Designing a minibinder against RaiA

The starting design was a helical minibinder of 93 residues, set against ribosome-associated translation inhibitor RaiA from Pseudomonadaceae. All structures here were computed, and every statement about binding is a prediction drawn from a modeled interface, with nothing measured.

Target sequence, possibly a single domain of the protein: MQILVNSNHSVDVTSSLEEHVKATVESELERFDDQLTRVEVHLNDENSGKSGPQDKRCQMEARVKGHEPISTSHKADSLNLAIDGCAEKLSHALAHALDKKLNHH

Starting binder sequence: SNYKKLNVEDFVIILGKLGGKVDKEIAKKIREKHIEILLKMKDGKISFLEFDEKNEEFAEEVQKYMGIAADKLSELDQFFFNTAFDMLERLDQ

Predicted starting complex, target first:
Amino acid sequence: MQILVNSNHSVDVTSSLEEHVKATVESELERFDDQLTRVEVHLNDENSGKSGPQDKRCQMEARVKGHEPISTSHKADSLNLAIDGCAEKLSHALAHALDKKLNHH
Amino acid sequence: SNYKKLNVEDFVIILGKLGGKVDKEIAKKIREKHIEILLKMKDGKISFLEFDEKNEEFAEEVQKYMGIAADKLSELDQFFFNTAFDMLERLDQ
Repeated sequence: MQILVNSNHSVDVTSSLEEHVKATVESELERFDDQLTRVEVHLNDENSGKSGPQDKRCQMEARVKGHEPISTSHKADSLNLAIDGCAEKLSHALAHALDKKLNHH
Repeated sequence: SNYKKLNVEDFVIILGKLGGKVDKEIAKKIREKHIEILLKMKDGKISFLEFDEKNEEFAEEVQKYMGIAADKLSELDQFFFNTAFDMLERLDQ
């Protein structure tokens, strides 16, 4: 699968952050790799860099072969926690959608 | 190993680990309200994205009600999200 990382102007996507996102998504979604074309990751700081509780958000959209896209979102105190939670949510959503599809076909 | 069989006792244990003071009657009520949101998604009355949003709102309500620390909200959101799919597996049986 292809992994694309985007952010708004309030989040600086370093090489280290991008590598963490890709590693996390690859690890969480490994079993779906043959069914995914790409995963788009969007990182936001909802307080524009100001300190505040739960102010980092990650949104992920999975492009699935033969299925409409599946999106999840997670807000946390840090980008790493937001990425981890969002990827785990996406794994559960993909399992539900794709296991259900297989049972019907 | 029994993560797929989430019951009221599991809710008590997990909510207690997050710092909530939970009795079995409160945990049962929380679980019933959570199932109501989940059934709307299962029945196609709300989209998956709408479920994710309502699940986040539900986690915020439970956090405040239970006195769970605000920095545990992400874990609580994640718990409710993950348990929804375990419950779906049971409801489809």

The binder used its third and fourth helices to cover a target helix and the strands beside it. From helix 3, F48 rested against target T72 and A93. Binder D52 hydrogen-bonded to the backbone of target S73 and formed a salt bridge with target K89, while binder E56 paired with target R57 and K75.

Helix 4 began near a target loop, where binder L73 touched target Q54. Binder S74 hydrogen-bonded to the backbone of target K75, and binder D77 met target H74 and K89. Binder Q78, F81, N82, F85 and L88 then followed the target helix from G85 to H96.

1. The first mutant carried F48->K, replacing the helix 3 phenylalanine that lay against target T72 and A93. Predicted affinity was lower than for the starting design, which remained the running best. The mutant could not be placed reliably on the target, so its contacts were unknown. Lysine probably suited this site poorly, since it brought a charge that is costly to bury beside a small nonpolar residue such as alanine.

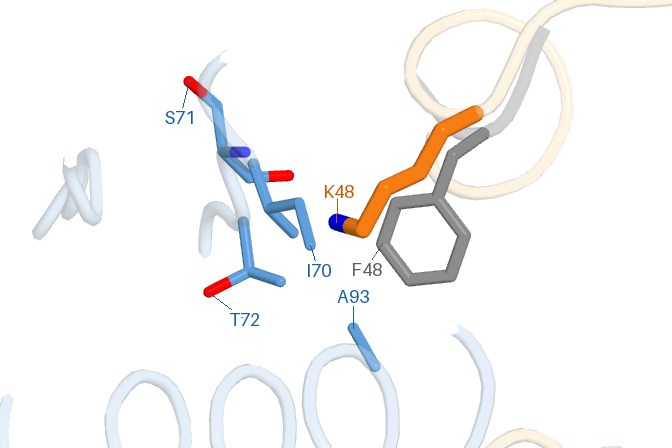
Close-up of F48->K laid onto the earlier design's pose near target I70, S71, T72 and A93, with the old side chain in gray, the new one in orange and target residues in blue. Here and below, any dashes link polar atoms that lie close in one sampled model; the description keeps to bonds found in a majority of the models.

2. Next came F48->W + E60->Q, both in helix 3. F48 again started against target T72 and A93, while E60 only grazed target K75. The pair was expected to hurt binding and was dropped. No dependable bound structure emerged. Tryptophan may have been too bulky for the space, or neutralizing E60 may have weakened attraction to the nearby lysine, but the two effects could not be separated.

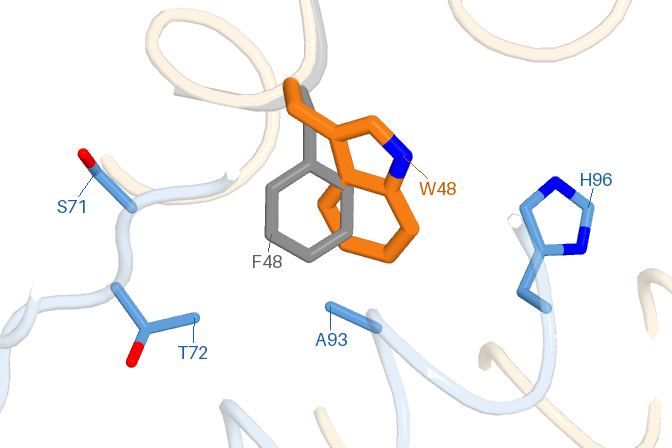
Close-up of F48->W laid onto the earlier design's pose, with target S71, T72, A93 and H96.

3. E89->D shortened an acidic side chain late in helix 4 that had no lasting contact with the target. The predicted effect was positive, and this mutant became the running best. D89 made no regular contact either, although binder Q78 now lay against target K89. A small shift in how the helix sat was possible, but the contacts did not really explain the gain.

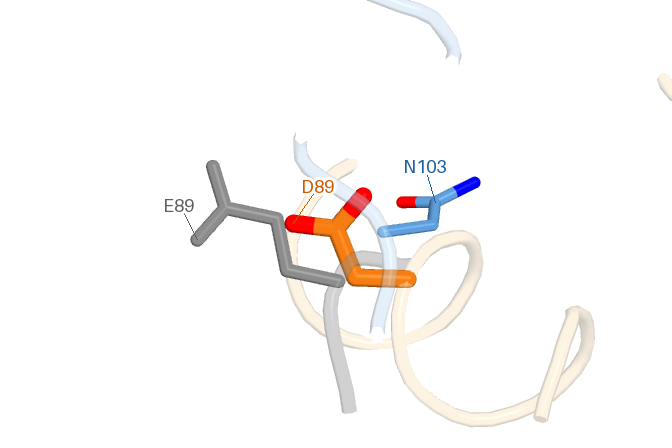
Close-up of E89->D, with target N103.

4. N82->S + L88->E altered two residues facing the target helix. N82 had hydrogen-bonded to target E88 and H92, and L88 had leaned on target H96. Predicted affinity was much lower, so the running best stood. The model found no convincing placement for the mutant. Serine may have been too short to cover the surface that asparagine reached, and glutamate put a charge where leucine had offered a nonpolar face to a histidine ring. Either or both could have been responsible.

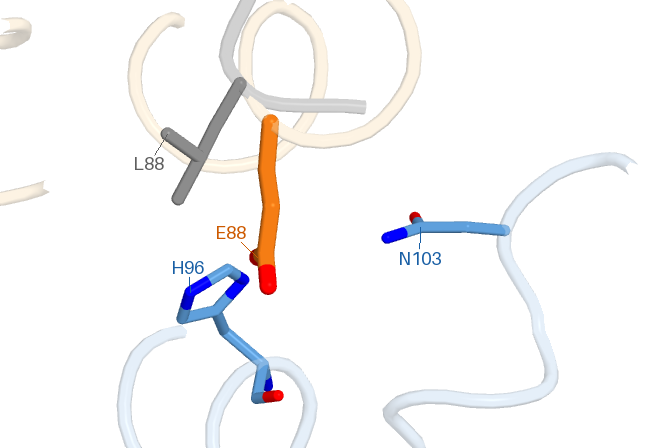
Close-up of L88->E laid onto the earlier design's pose, with target H96 and N103.

5. D92->N swapped an acid for its neutral amide near the end of helix 4, where the aspartate had no consistent partner on the target. This mutation was expected to hurt and was not kept. N92 also lacked a partner, and the contact between binder Q78 and target K89 disappeared. No direct interaction accounted for the result, though the lost charge may have reduced longer-range attraction to basic residues on the target helix.

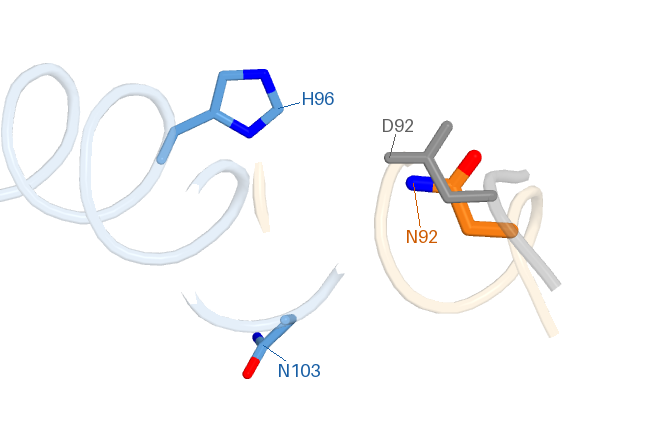
Close-up of D92->N, with target H96 and N103.

6. D52->L + F81->H changed two neighbors of target K89. D52 had formed a salt bridge with that lysine and had also touched target S73 and hydrogen-bonded to its backbone, while F81 had lain against the lysine. The predicted effect was strongly negative, and the running best was unchanged. The bound arrangement became uncertain. Leucine could supply neither of the aspartate's polar interactions, and histidine was a more polar cover for the lysine's hydrocarbon stem, so the pair plausibly weakened this site from both sides.

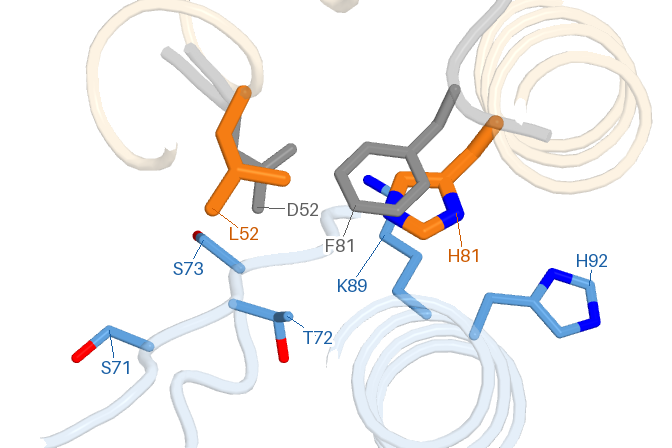
Close-up of D52->L + F81->H, with target S71, T72, S73, K89 and H92.

7. In F85->S + D89->N, the phenylalanine being replaced had spanned target H92, A93 and H96, whereas the aspartate had made no persistent contact. Predicted affinity came out lower, and neither mutation was carried forward. S85 reached only target H92. N89 touched and hydrogen-bonded to target H96, and binder D92 gained a salt bridge with target K100. A reasonable reading was that these exposed polar contacts did not repay the loss of a large nonpolar side chain, although the lost charge at position 89 may also have mattered.

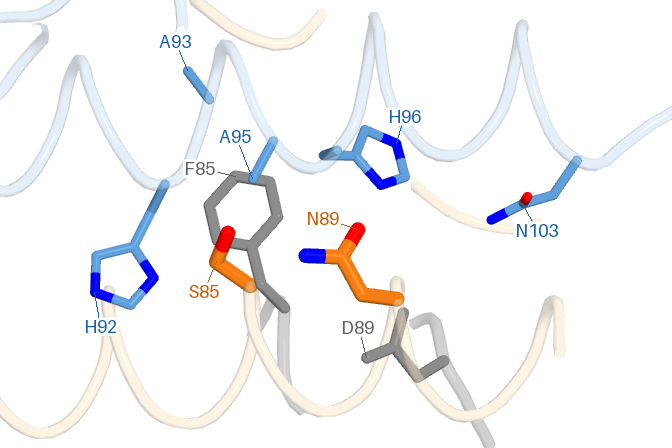
Close-up of F85->S + D89->N, with target H92, A93, A95, H96 and N103.

8. E56->D + E60->Q modified two glutamates of helix 3. E56 had made salt bridges to target R57 and K75, and E60 had no stable contact in the running best. Together they were expected to hurt, and both were discarded. The modeled pose was too doubtful to read contacts from. Aspartate kept the charge but may have lacked the reach to serve both basic residues. E60->Q had now appeared in two mutants with lower predicted affinity, so it could not be ruled out as a cause.

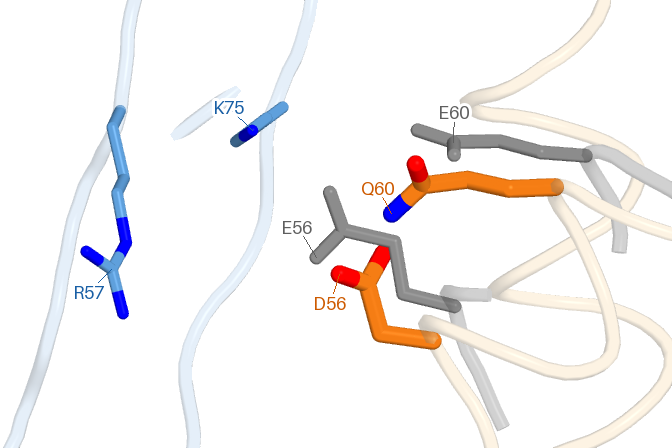
Close-up of E56->D + E60->Q, with target R57 and K75.

9. Three leucines changed in L49->V + L73->M + L88->F. They had touched target S71, Q54 and H96, respectively, at widely separated points on the interface. Predicted affinity was far lower, which left the running best in place. No trustworthy complex was obtained. All three replacements were nonpolar, so shape was a likelier problem than polarity: valine is shorter and less comfortable in a helix, methionine is more flexible, and phenylalanine is bulkier. None could be blamed individually.

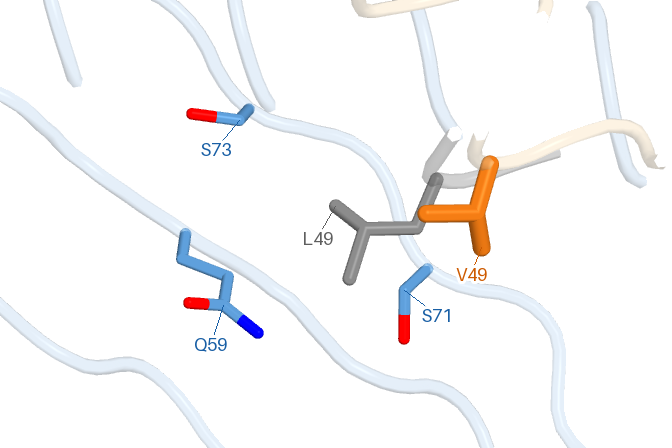
Close-up of L49->V, with target Q59, S71 and S73.

10. The single mutation K72->L replaced a helix 4 lysine that just brushed target Q54. Its predicted effect was strongly negative, and it was set aside. The mutant had no well-defined position on the target. So faint an original contact did not explain a loss this large. Perhaps a nonpolar side chain at this spot disturbed the binder itself or encouraged competing ways of docking.

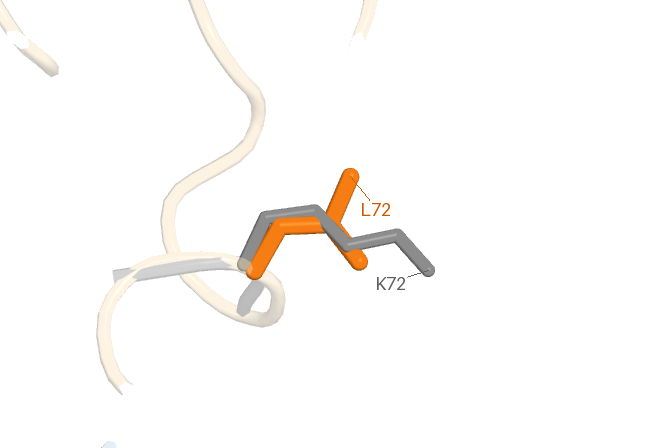
Close-up of K72->L laid onto the earlier design's pose, with no target residue near enough to be drawn.

11. S1->N + E56->F combined a change at the binder's first residue, which had no regular target contact, with replacement of the glutamate that paired with target R57 and K75. The combination was expected to hurt considerably, and the running best stayed. Its placement could not be settled. E56->F was the likelier cause, since phenylalanine cannot form salt bridges. As with the earlier aspartate mutant, this suggested a need for a long acidic side chain at position 56, though neither mutation was tested alone.

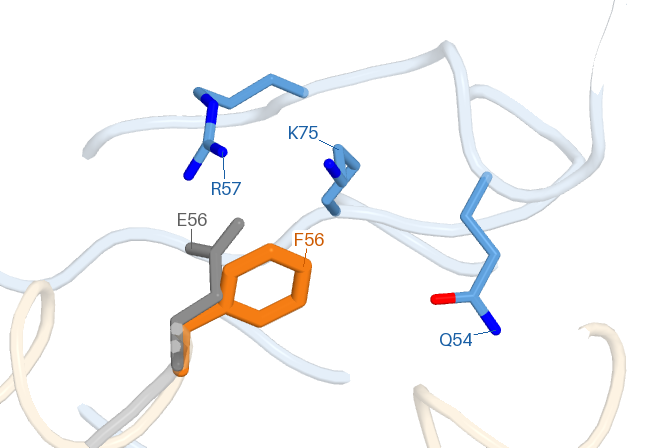
Close-up of E56->F laid onto the earlier design's pose, with target Q54, R57 and K75.

12. F48->L + Q78->L placed a leucine on each interface helix. In the running best, F48 touched target I70, A93, H96 and A97, and Q78 touched target H74, E88 and K89. Predicted affinity was much higher, and the mutant became the running best. L48 only skimmed target I70, S71 and A93, while L78 kept the glutamine's neighbors and added target G85. Binder D92 gained a salt bridge with target K100, and binder S74 lost its hydrogen bonds to target Q54 and the backbone of target K75.

Leucine at position 78 probably suited the open surface over a glycine, flanked by the hydrocarbon parts of longer side chains. The smaller residue at 48 may also have let the binder settle differently, which would fit the earlier result with bulky tryptophan. The credit belonged to the pair.

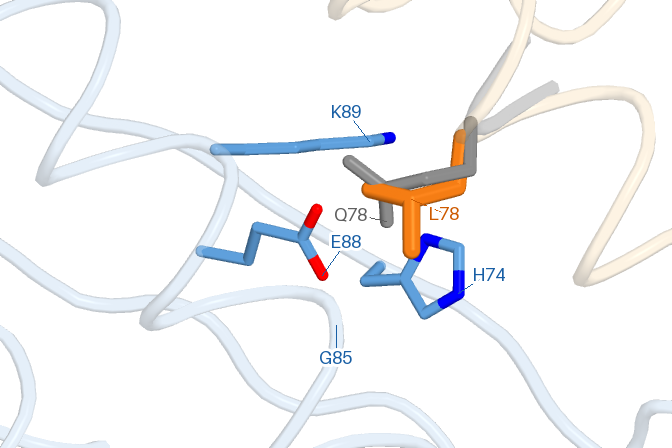
Close-up of Q78->L, with target H74, G85, E88 and K89.

13. S74->D + N82->I + F85->I reworked the face of helix 4. S74 had hydrogen-bonded to target H74 and touched target A76. N82 had hydrogen-bonded to target E88 and touched target H92, and F85 had covered target H92, A93 and H96. The trio was expected to help, and all three mutations entered the running best.

D74 hydrogen-bonded to target Q54 through both side chain and backbone while staying against target A76. I82 lay against target E88 and H92, and I85 against target H92 and H96. Binder A70 also gained a backbone hydrogen bond to target Q54, and binder L49 met target T72. The isoleucines plausibly made a snug nonpolar surface around the histidines, offering bulk that the earlier serines lacked, but no mutation's share was isolated.

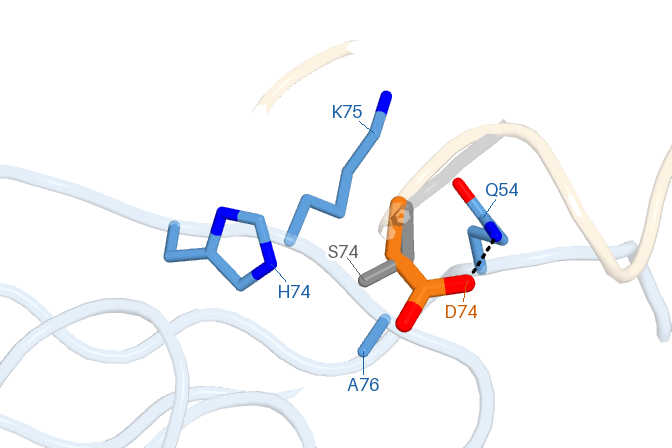
Close-up of S74->D, with target Q54, H74, K75 and A76.

14. K24->E + L73->T + D74->S included a return to serine at position 74. K24, in helix 2, had no sustained target contact. L73 had rested on target Q54, and D74 had hydrogen-bonded to that residue and touched target A76. Predicted affinity was essentially unchanged, so the running best was retained. E24 found no partner, T73 made only glancing contact with target Q54, and S74 kept just target A76. The lost contacts with the loop therefore seemed dispensable, unless the charge reversal compensated. This hinted that the isoleucines had supplied much of the previous gain.

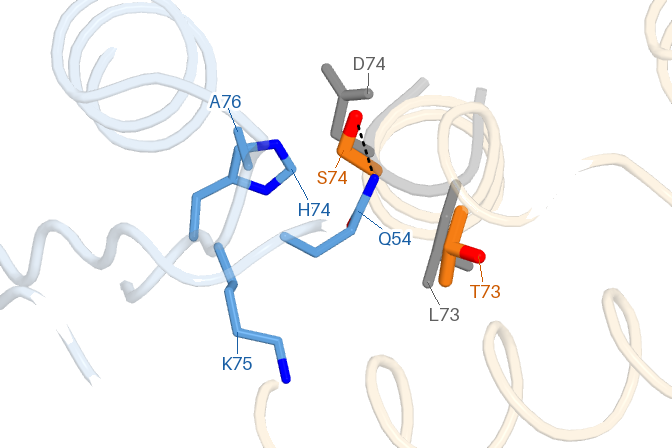
Close-up of D74->S + L73->T, with target Q54, H74, K75 and A76.

15. E9->K + D92->N removed two acidic side chains. E9, in helix 1, had no enduring contact with the target, while D92 by now formed a salt bridge with target K100. The predicted effect was large and negative, and the mutant was dropped. It gave no credible bound structure. Asparagine could not keep the salt bridge, and D92->N alone had already lowered predicted affinity in an earlier design. The added positive charge at position 9 may have deepened the loss.

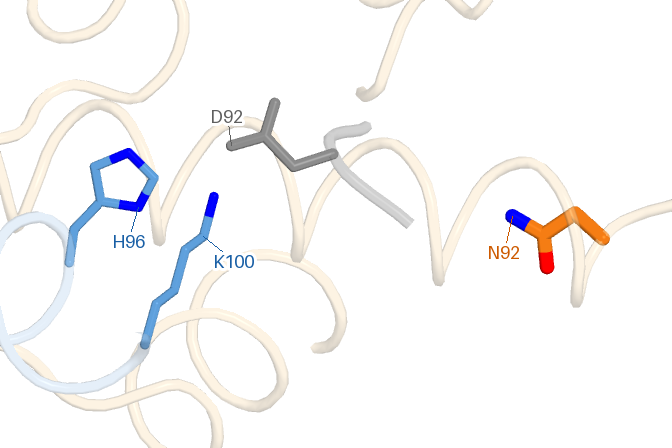
Close-up of D92->N laid onto the earlier design's pose, with target H96 and K100.

16. L73->M + D77->P + D92->T changed three sites along helix 4. L73 had touched target Q54, D77 had lain against target H74 and paired with target K89, and D92 had paired with target K100. Predicted affinity was far lower, and the running best held.

M73 stayed against target Q54 and added a backbone hydrogen bond to it, but P77 scarcely reached target K89 and T92 had no steady partner. Binder F81 picked up target T72. However, binder L49 lost target T72, binder E56 lost its salt bridge to target K75, and binder A70 lost its hydrogen bond to target Q54. Removing the acids while inserting a proline, which interrupts a helix's backbone hydrogen bonding, probably loosened the wider interface.

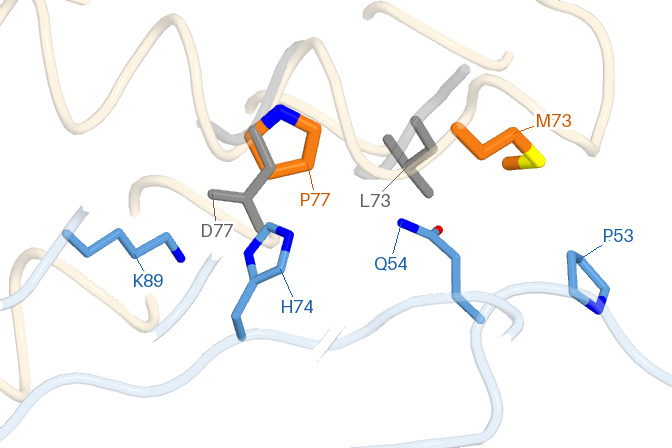
Close-up of L73->M + D77->P, with target P53, Q54, H74 and K89.

The best design overall was mutant 13, which carried F48->L + S74->D + Q78->L + N82->I + F85->I + E89->D relative to the start. Its predicted affinity was much higher than the starting design's, and its interface was modeled with confidence. In that model, binder D89 also hydrogen-bonded to target H96.

Final binder sequence: SNYKKLNVEDFVIILGKLGGKVDKEIAKKIREKHIEILLKMKDGKISLLEFDEKNEEFAEEVQKYMGIAADKLDELDLFFFITAIDMLDRLDQ

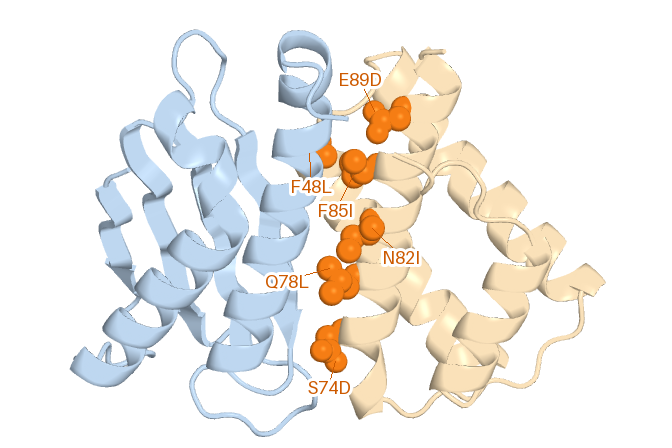
The whole final complex, with the target in pale blue, the binder in pale orange and the side chains that differ from the start as orange spheres.

The predictions favored a nonpolar stripe on binder helix 4, laid along the target helix. It consisted of L78 over target G85, F81 against target K89, I82 and I85 around target H92, and L88 beside target H96. Medium-sized aliphatic residues served well at 78, 82 and 85, and leucine was accommodated at 48 in helix 3.

Around that stripe, the predictions favored acids facing the target's basic residues: binder D52 and D77 for target K89, a full-length E56 for target R57 and K75, and D92 for target K100. Aspartate was also preferred to glutamate at binder position 89. Binder positions 73 and 74, beside the target loop, appeared more tolerant.

The changes to avoid, by these predictions, were neutralizing those acids, putting lysine at 48 and replacing K72 with leucine. Tryptophan at 48, small or polar residues in the stripe and proline within helix 4 also looked unfavorable, though that evidence came from mutants with several changes at once.